The target is an aminoalkylphosphonic acid N-acetyltransferase from an unclassified Ferrovum.

Target sequence: MDMIAITGADRSIIREDLLTLAESLHRTLRPNIPSPYSESMREVFQTGAEMAVAMEDNVLCGLVVFRITTNTMVGRKIYSEDLVADPKAPVKGVGHLMMDYLKEVGRQRGCVSIELESGTQREQAHRFYFKEGFVIKAFGFKQSLKD

Starting minibinder: MSEEEINDALLAEYHEAMRRIIDGGRDGSLSVEEILKLMRKVLRLSRILSARMAGEDDDDEALQ

Modelled complex:
Amino acid sequence: MDMIAITGADRSIIREDLLTLAESLHRTLRPNIPSPYSESMREVFQTGAEMAVAMEDNVLCGLVVFRITTNTMVGRKIYSEDLVADPKAPVKGVGHLMMDYLKEVGRQRGCVSIELESGTQREQAHRFYFKEGFVIKAFGFKQSLKD
Amino acid sequence: MSEEEINDALLAEYHEAMRRIIDGGRDGSLSVEEILKLMRKVLRLSRILSARMAGEDDDDEALQ
């Protein structure tokens, strides 16, 4: 099982075939991504996001969308925006593989931390993150700006 | 209790505390002080769960 980047330098799409393949799995986590999917993802990448997929024998097993940022709280960090494994994948350990990939990318690019947010309702995801060694460090507060 | 049963009980307590923060904050049924106490509990449980479960075999479903 291998991780394959969909985004390249300057956040261009270097594997449009895999981006197209990723849509149905991605929508299990994010059903409301505007159509057409490829245009929406191109806009997301242009803001600095990157994407990779986990593949086994030409079968899509999982995907990650992430970004590397620098802020005044922690410095340089890698942030996982989307991490989803296909429960129908022919292999086990897809989530761990993708998490190891993100940690290695972060280390290679000088990140001091890996961070994410997970919806409060996603109990199995939280179990997974505890198994991966994550702790809660902060609470997110949200207010809608739509009138 | 087995280690798995202990972890499941701690996870249940963690999720219940989180649910109380969300529901009690939304409907006003908890005071600010009660919510802050629950937030501290969630943070404590997070550290306990991470320390106990880190490195265990993964479930194959990871949805963020």

Every structure and every shift in binding described here is a computed prediction, and none has been checked by measurement.

Is H15->F/M39->I/L43->I/L63->F an upgrade on the starting binder? No, it is a predicted downgrade. In the binder's first helix, F15 meets the same target residues as the histidine did, E123 and H126. In the second, I39 and I43 both keep the target's F139, but I43 loses I136, and the binder's Y14 stops resting against the target's H126. F63 only grazes the surface. That thinner packing may be the cost, so the start remains the running best.

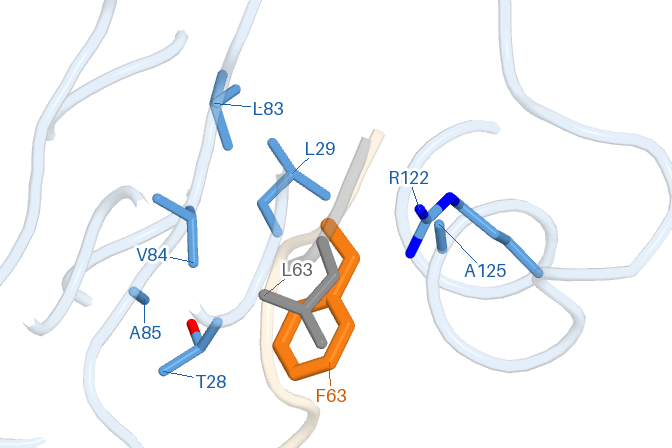
L63->F, with the old side chain in gray, the new one in orange and target residues including L29, L83 and R122 in blue. In every panel, a dashed line is a polar contact in that particular model; only those that persist from model to model count as bonds in the text.

Is the binder worse than the running best after L11->F/R47->E/A54->K? No, it is predicted to bind better. The ring of F11 keeps the target's R127 and F130 while also reaching E123 and H126. Reversing the charge at 47 gives a salt bridge with the target's K137 and closer contact with V135, and K54, in the binder's loop, settles against the target's G133. Any of these could contribute, and all three carry forward.

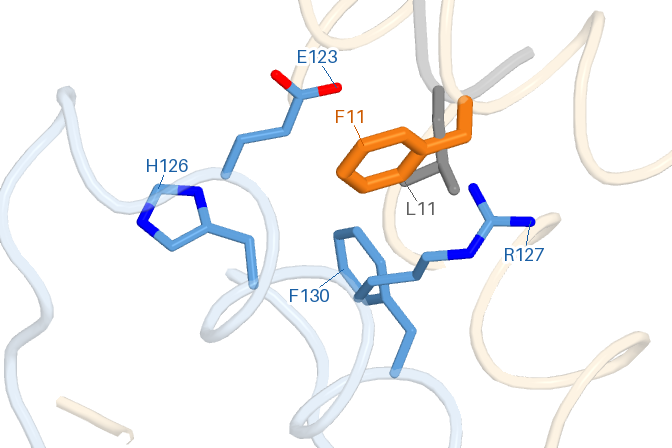
L11->F beside the target's E123, H126, R127 and F130.

Briefly: F11->L/S46->L/E61->S and binding? The prediction is a severe loss, with no reliable placement of the binder. Leucine at 11 was already present in the start, so suspicion falls elsewhere. S46 sat against the target's F130 and I136 and hydrogen-bonded to the I136 backbone. Leucine is bulkier and cannot make that bond, though removing E61 from the target's A85 and P87 may also matter.

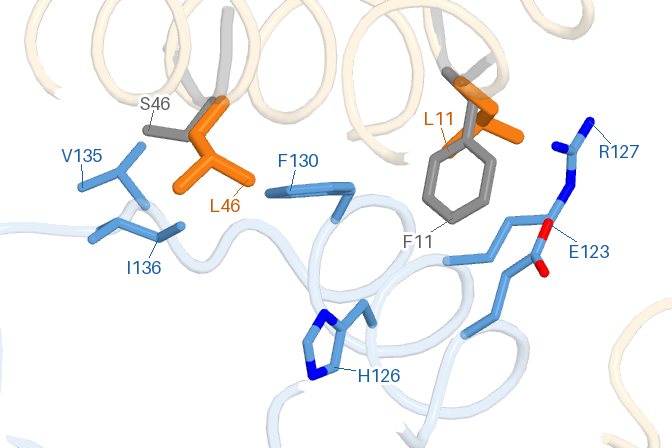
S46->L and F11->L near the target's H126, F130 and I136, with the variant laid onto the earlier design's pose.

Is L43->M/E47->A/E56->P an upgrade? No, it models as a downgrade. M43 trades the target's I136 for K137, alanine at 47 cannot hold the salt bridge to K137, and P56 lets go of the target's K131. Each mutation gives something up, so the blame cannot be assigned to one.

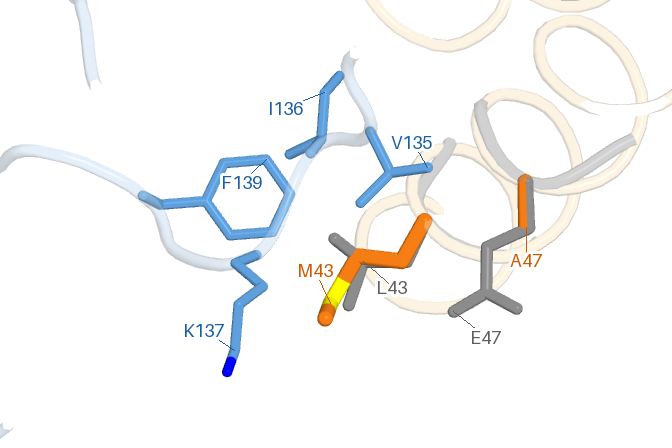
L43->M and E47->A by the target's V135, I136, K137 and F139.

Does F11->L/H15->F/E56->L/Q64->L make a worse binder? No, predicted binding is better, and this becomes the running best. L11 retreats to the target's R127 and F130, while F15 covers E123 and H126, apparently taking over from the ring at 11. L56 keeps contact with the target's K131. At the tail's tip, L64 exchanges glutamine's hydrogen bonds for contact with the target's L29 and D82. F15 also appeared in the first variant, so its value may depend on its company.

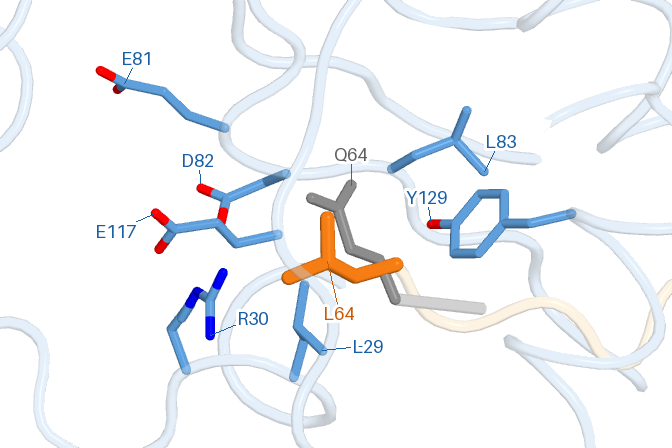
Q64->L among the target's L29, D82, L83 and Y129.

What does L11->F/S46->W/L49->V do to binding? It is predicted to impair it badly, and no convincing pose emerges. F11 has been accommodated before, and V49 shortens a side chain that touched the target's F130. The likeliest culprit is tryptophan in the serine's snug site, since this is the second time a larger residue at 46 accompanies a lost pose.

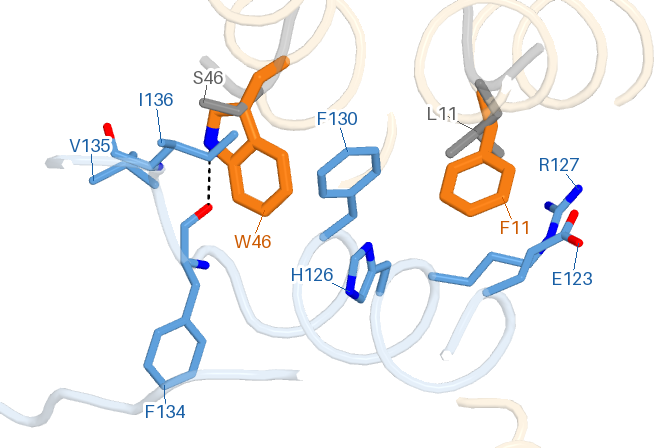
S46->W and L11->F with the target's H126, F130 and I136.

Is E47->K/E61->M/L64->Y an upgrade? No, the prediction is more of a sidegrade. K47 drifts from the target's V135, while the previously unengaged position 61 finds Q124 and A125. Y64 leaves the target's L29 and D82 for L83, G95 and F128, adding backbone hydrogen bonds. New contacts bring no net gain here, and the running best stands.

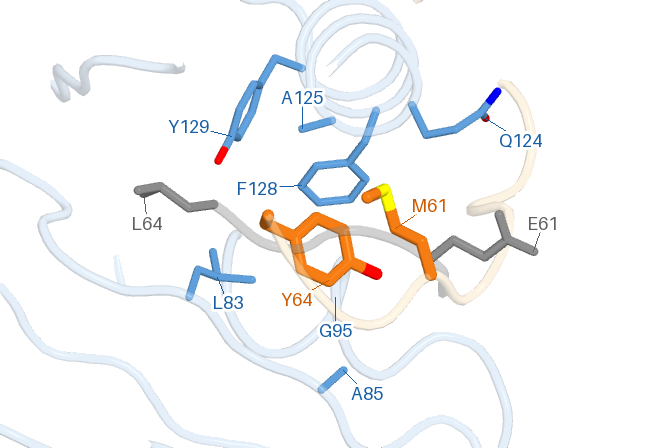
L64->Y and E61->M near the target's L83, Q124, A125 and F128.

Is the binder worse after L11->F/E47->D/S50->P/A62->Y? Yes, its predicted binding is far worse. S50 hydrogen-bonded to the backbone of the target's G133 and F134. Proline still touches that area, but it cannot donate those bonds and tends to distort a helix. D47 loosens from the target's V135, and Y62 merely brushes A85. F11 regains the target's E123 and H126, but the binder's F15 and M18 lose H126 and its M53 loses F130, suggesting a disturbed fit along both helices.

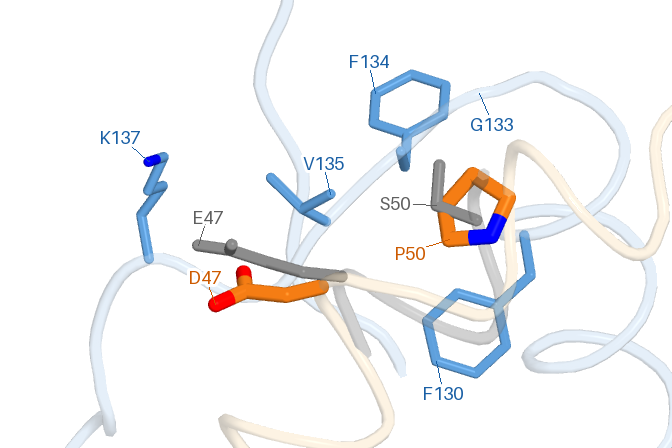
S50->P and E47->D beside the target's G133, F134, V135 and K137.

Briefly: F15->Y/E47->I/D60->E/A62->Q and binding? They sharply impair it in the model. Y15 gains a hydrogen bond to the backbone of the target's E123 but leaves H126, as does the binder's M18. I47 and E60 make only glancing contact, and Q62 reaches the target's P87. The binder's M53 again loses the target's F130, so the new contacts may come at the expense of more useful packing.

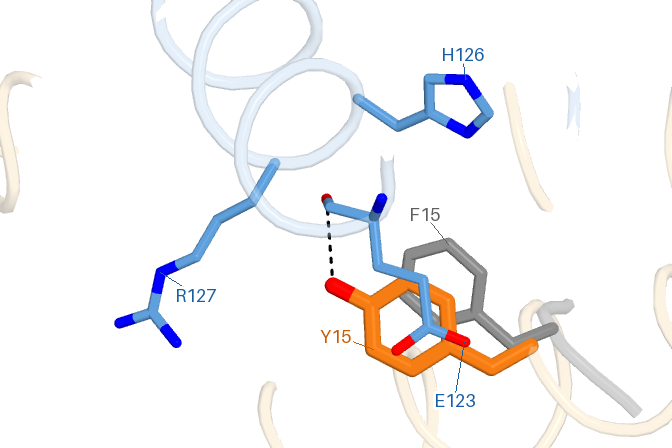
F15->Y next to the target's E123, H126 and R127.

Is L56->A/D58->L/D60->A an upgrade? No, a downgrade is expected. A56 hardly reaches the target's K131. L58 touches the target's H96 and K131 but gives up F128 and the salt bridge to K131, and the backbone of the binder's D57 loses its bond to that lysine. Position 60 is unengaged either way, so a looser hold around the target's K131 is the plausible cause.

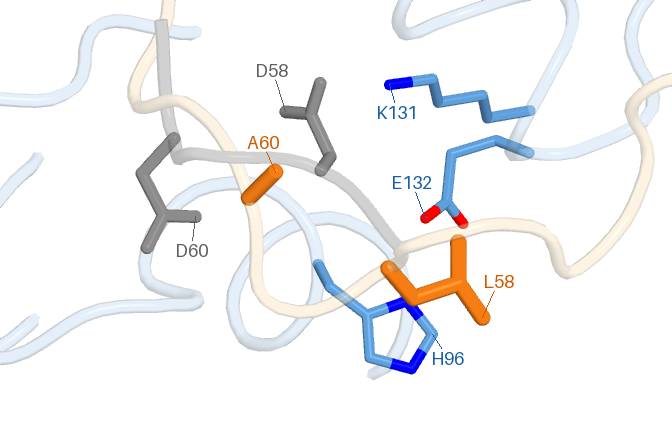
D58->L and D60->A near the target's H96, K131 and E132, with the old binder laid onto the new pose.

Does L49->M/E61->R/L63->A leave a worse binder than the running best? Yes, it is predicted to bind worse. M49 retains the target's F130, and position 63 stays peripheral. R61 reaches the target's V91 and K92, which puts two positive charges close together. That repulsion may hurt, as may the binder's D58 slipping off the target's F128.

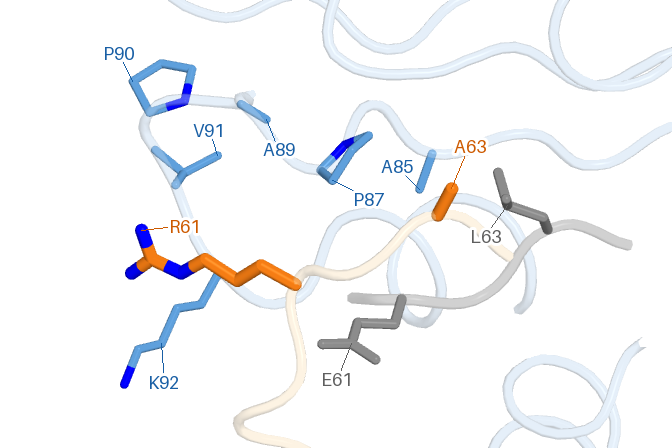
E61->R and L63->A by the target's A85, P87, V91 and K92, with the old binder laid onto the new pose.

How does M18->K/E47->R/K54->E/D60->H affect binding? The computed effect is a large loss. K18 leaves the target's H126 for a salt bridge with E123 and a hydrogen bond to the T120 backbone, but such bonds must repay the cost of stripping water from a charge. R47 loosens from the target's V135, E54 keeps G133, and H60 finds no partner. The binder's D57 and D58 also lose their respective holds on the target's K131 backbone bond and F128 contact, leaving several possible causes.

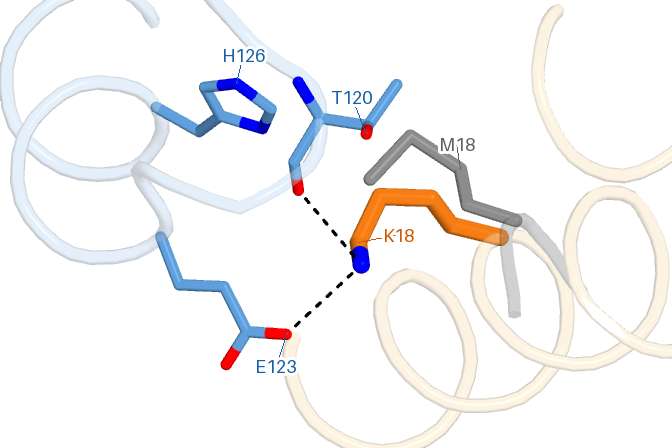
M18->K with the target's T120, E123 and H126.

Is L56->F/D60->Y/L64->I an upgrade? No, it is a downgrade by prediction. F56 only skims the target's K131, Y60 picks up R127, and I64 moves from L29 and D82 to L83 and Y129. Once more the binder's D57 loses its bond to the target's K131 and its D58 loses F128, which may outweigh the added contacts.

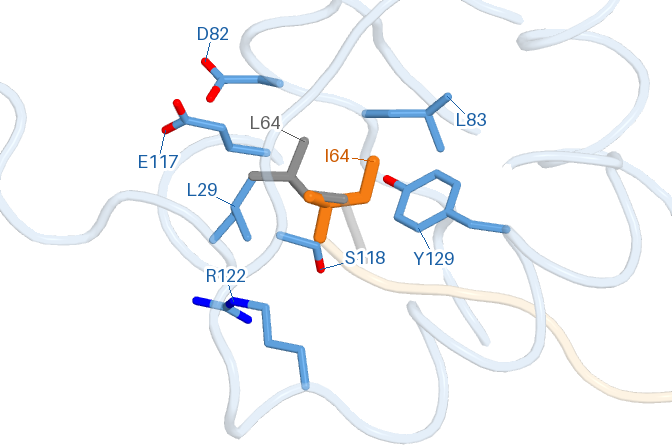
L64->I among the target's L29, D82, L83 and Y129.

Is the binder worse after M18->L/L30->V/D58->N? No, it is predicted to bind better, and all three mutations join the running best. N58 gives up the salt bridge to the target's K131 but stays against K131 and F128, and it hydrogen-bonds to the F128 backbone and to E132. An amide can donate bonds that aspartate cannot, which makes it the likeliest contributor. L18 has only faint contact and V30 no steady contact, though neither was tested alone.

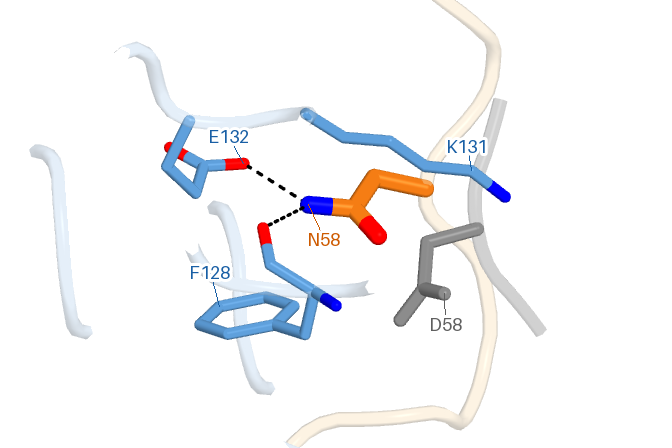
D58->N beside the target's F128, K131 and E132.

Briefly: L43->M/M53->D/L64->W and binding? Predicted binding falls steeply. M43 keeps its contacts and adds the target's K137, but D53 loses F130, putting a charge where a nonpolar chain met an aromatic ring. W64 keeps the target's L29 and reaches V84, yet drops L83 and its backbone bond. The binder's Y14, K54 and D57 lose contacts too, so the damage looks widespread.

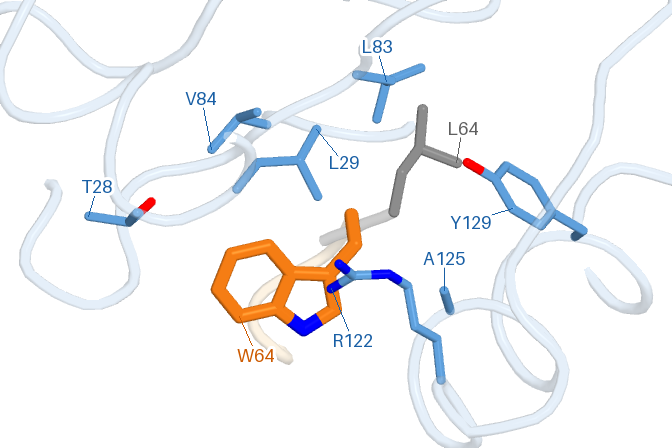
L64->W near the target's L29, L83 and V84.

Is Y14->H/D60->Q/L64->E an upgrade? No, the model calls it a downgrade. H14 preserves the hydrogen bond to the target's H126 and the contact with F130, but the smaller ring no longer lies against H126 or I136. Q60 forfeits a salt bridge that D60 makes with the target's K92 in the running best. E64 gains one with the target's R122 while leaving L29, which seems too little compensation.

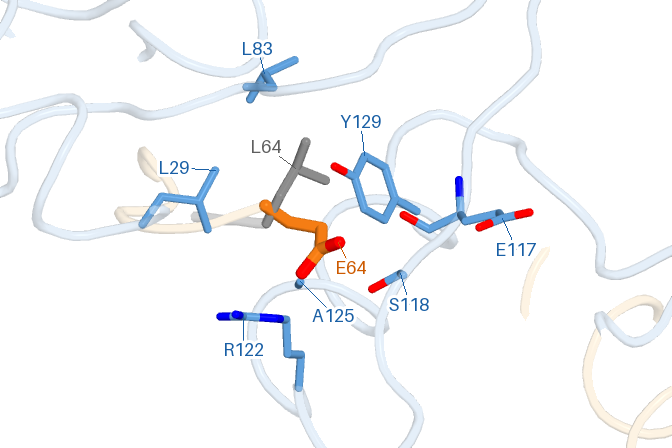
L64->E with the target's L29, L83, R122 and Y129.

Does M53->F/K54->P/L56->R/L64->V make a worse binder? Yes, far worse in the prediction. F53 keeps the target's F130 and K131, but P54 leaves G133, R56 leaves K131, and V64 loses L29 and the backbone bond to L83. The binder's unchanged D57 and N58 also lose their hydrogen bonds, as though the proline or the arginine had reshaped the loop.

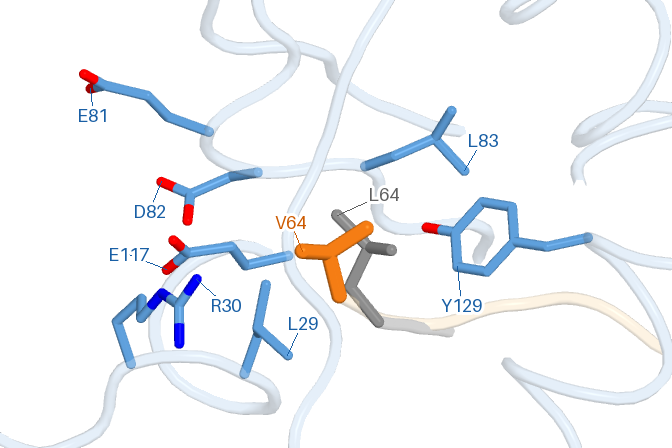
L64->V by the target's L29, D82 and L83.

The best design overall carries H15->F/M18->L/L30->V/R47->E/A54->K/E56->L/D58->N/Q64->L. It has a confidently modelled interface and is predicted to bind far better than the start.

Final sequence: MSEEEINDALLAEYFEALRRIIDGGRDGSVSVEEILKLMRKVLRLSEILSARMKGLDNDDEALL

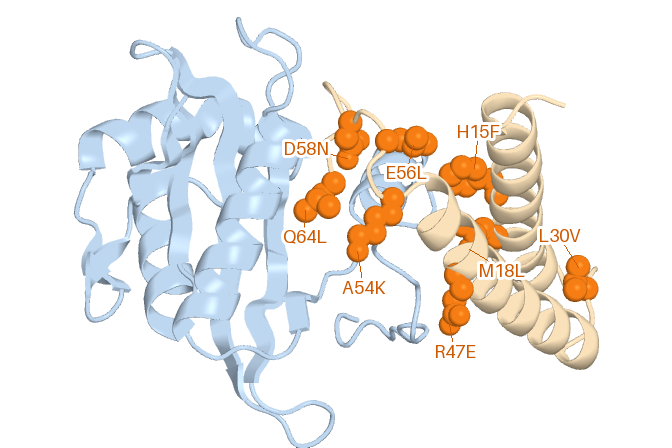
The final complex, with the target in pale blue, the binder in pale orange and side chains that differ from the start as orange spheres.

The predictions favor a binder that covers the target's H126, F130, I136 and F139 with nonpolar and aromatic side chains. L11, Y14 and F15 do this from the first helix, and M39, V42, L43, L49 and M53 from the second. Among them, the binder's small serines at 46 and 50 bond to the target's backbone, while E47 pairs with the target's K137.

Beyond the helices, the models favor a loop that hugs the target's K131, with leucine at 56, a backbone bond from 57 and asparagine at 58. Farther along, the binder's D60 pairs with the target's K92, and its L64 rests against the target's L29 and L83, though a variant with tyrosine at 64 fared about as well.

Because the mutations came in groups, the warnings are inferences. The predictions argue against bulk at binder position 46, proline at 50, 54 or 56, a charge at 18 or 53, and a positive side chain beside the target's K92. They also discourage adding a salt bridge or hydrogen bond at the price of existing packing or the loop's hold on the target.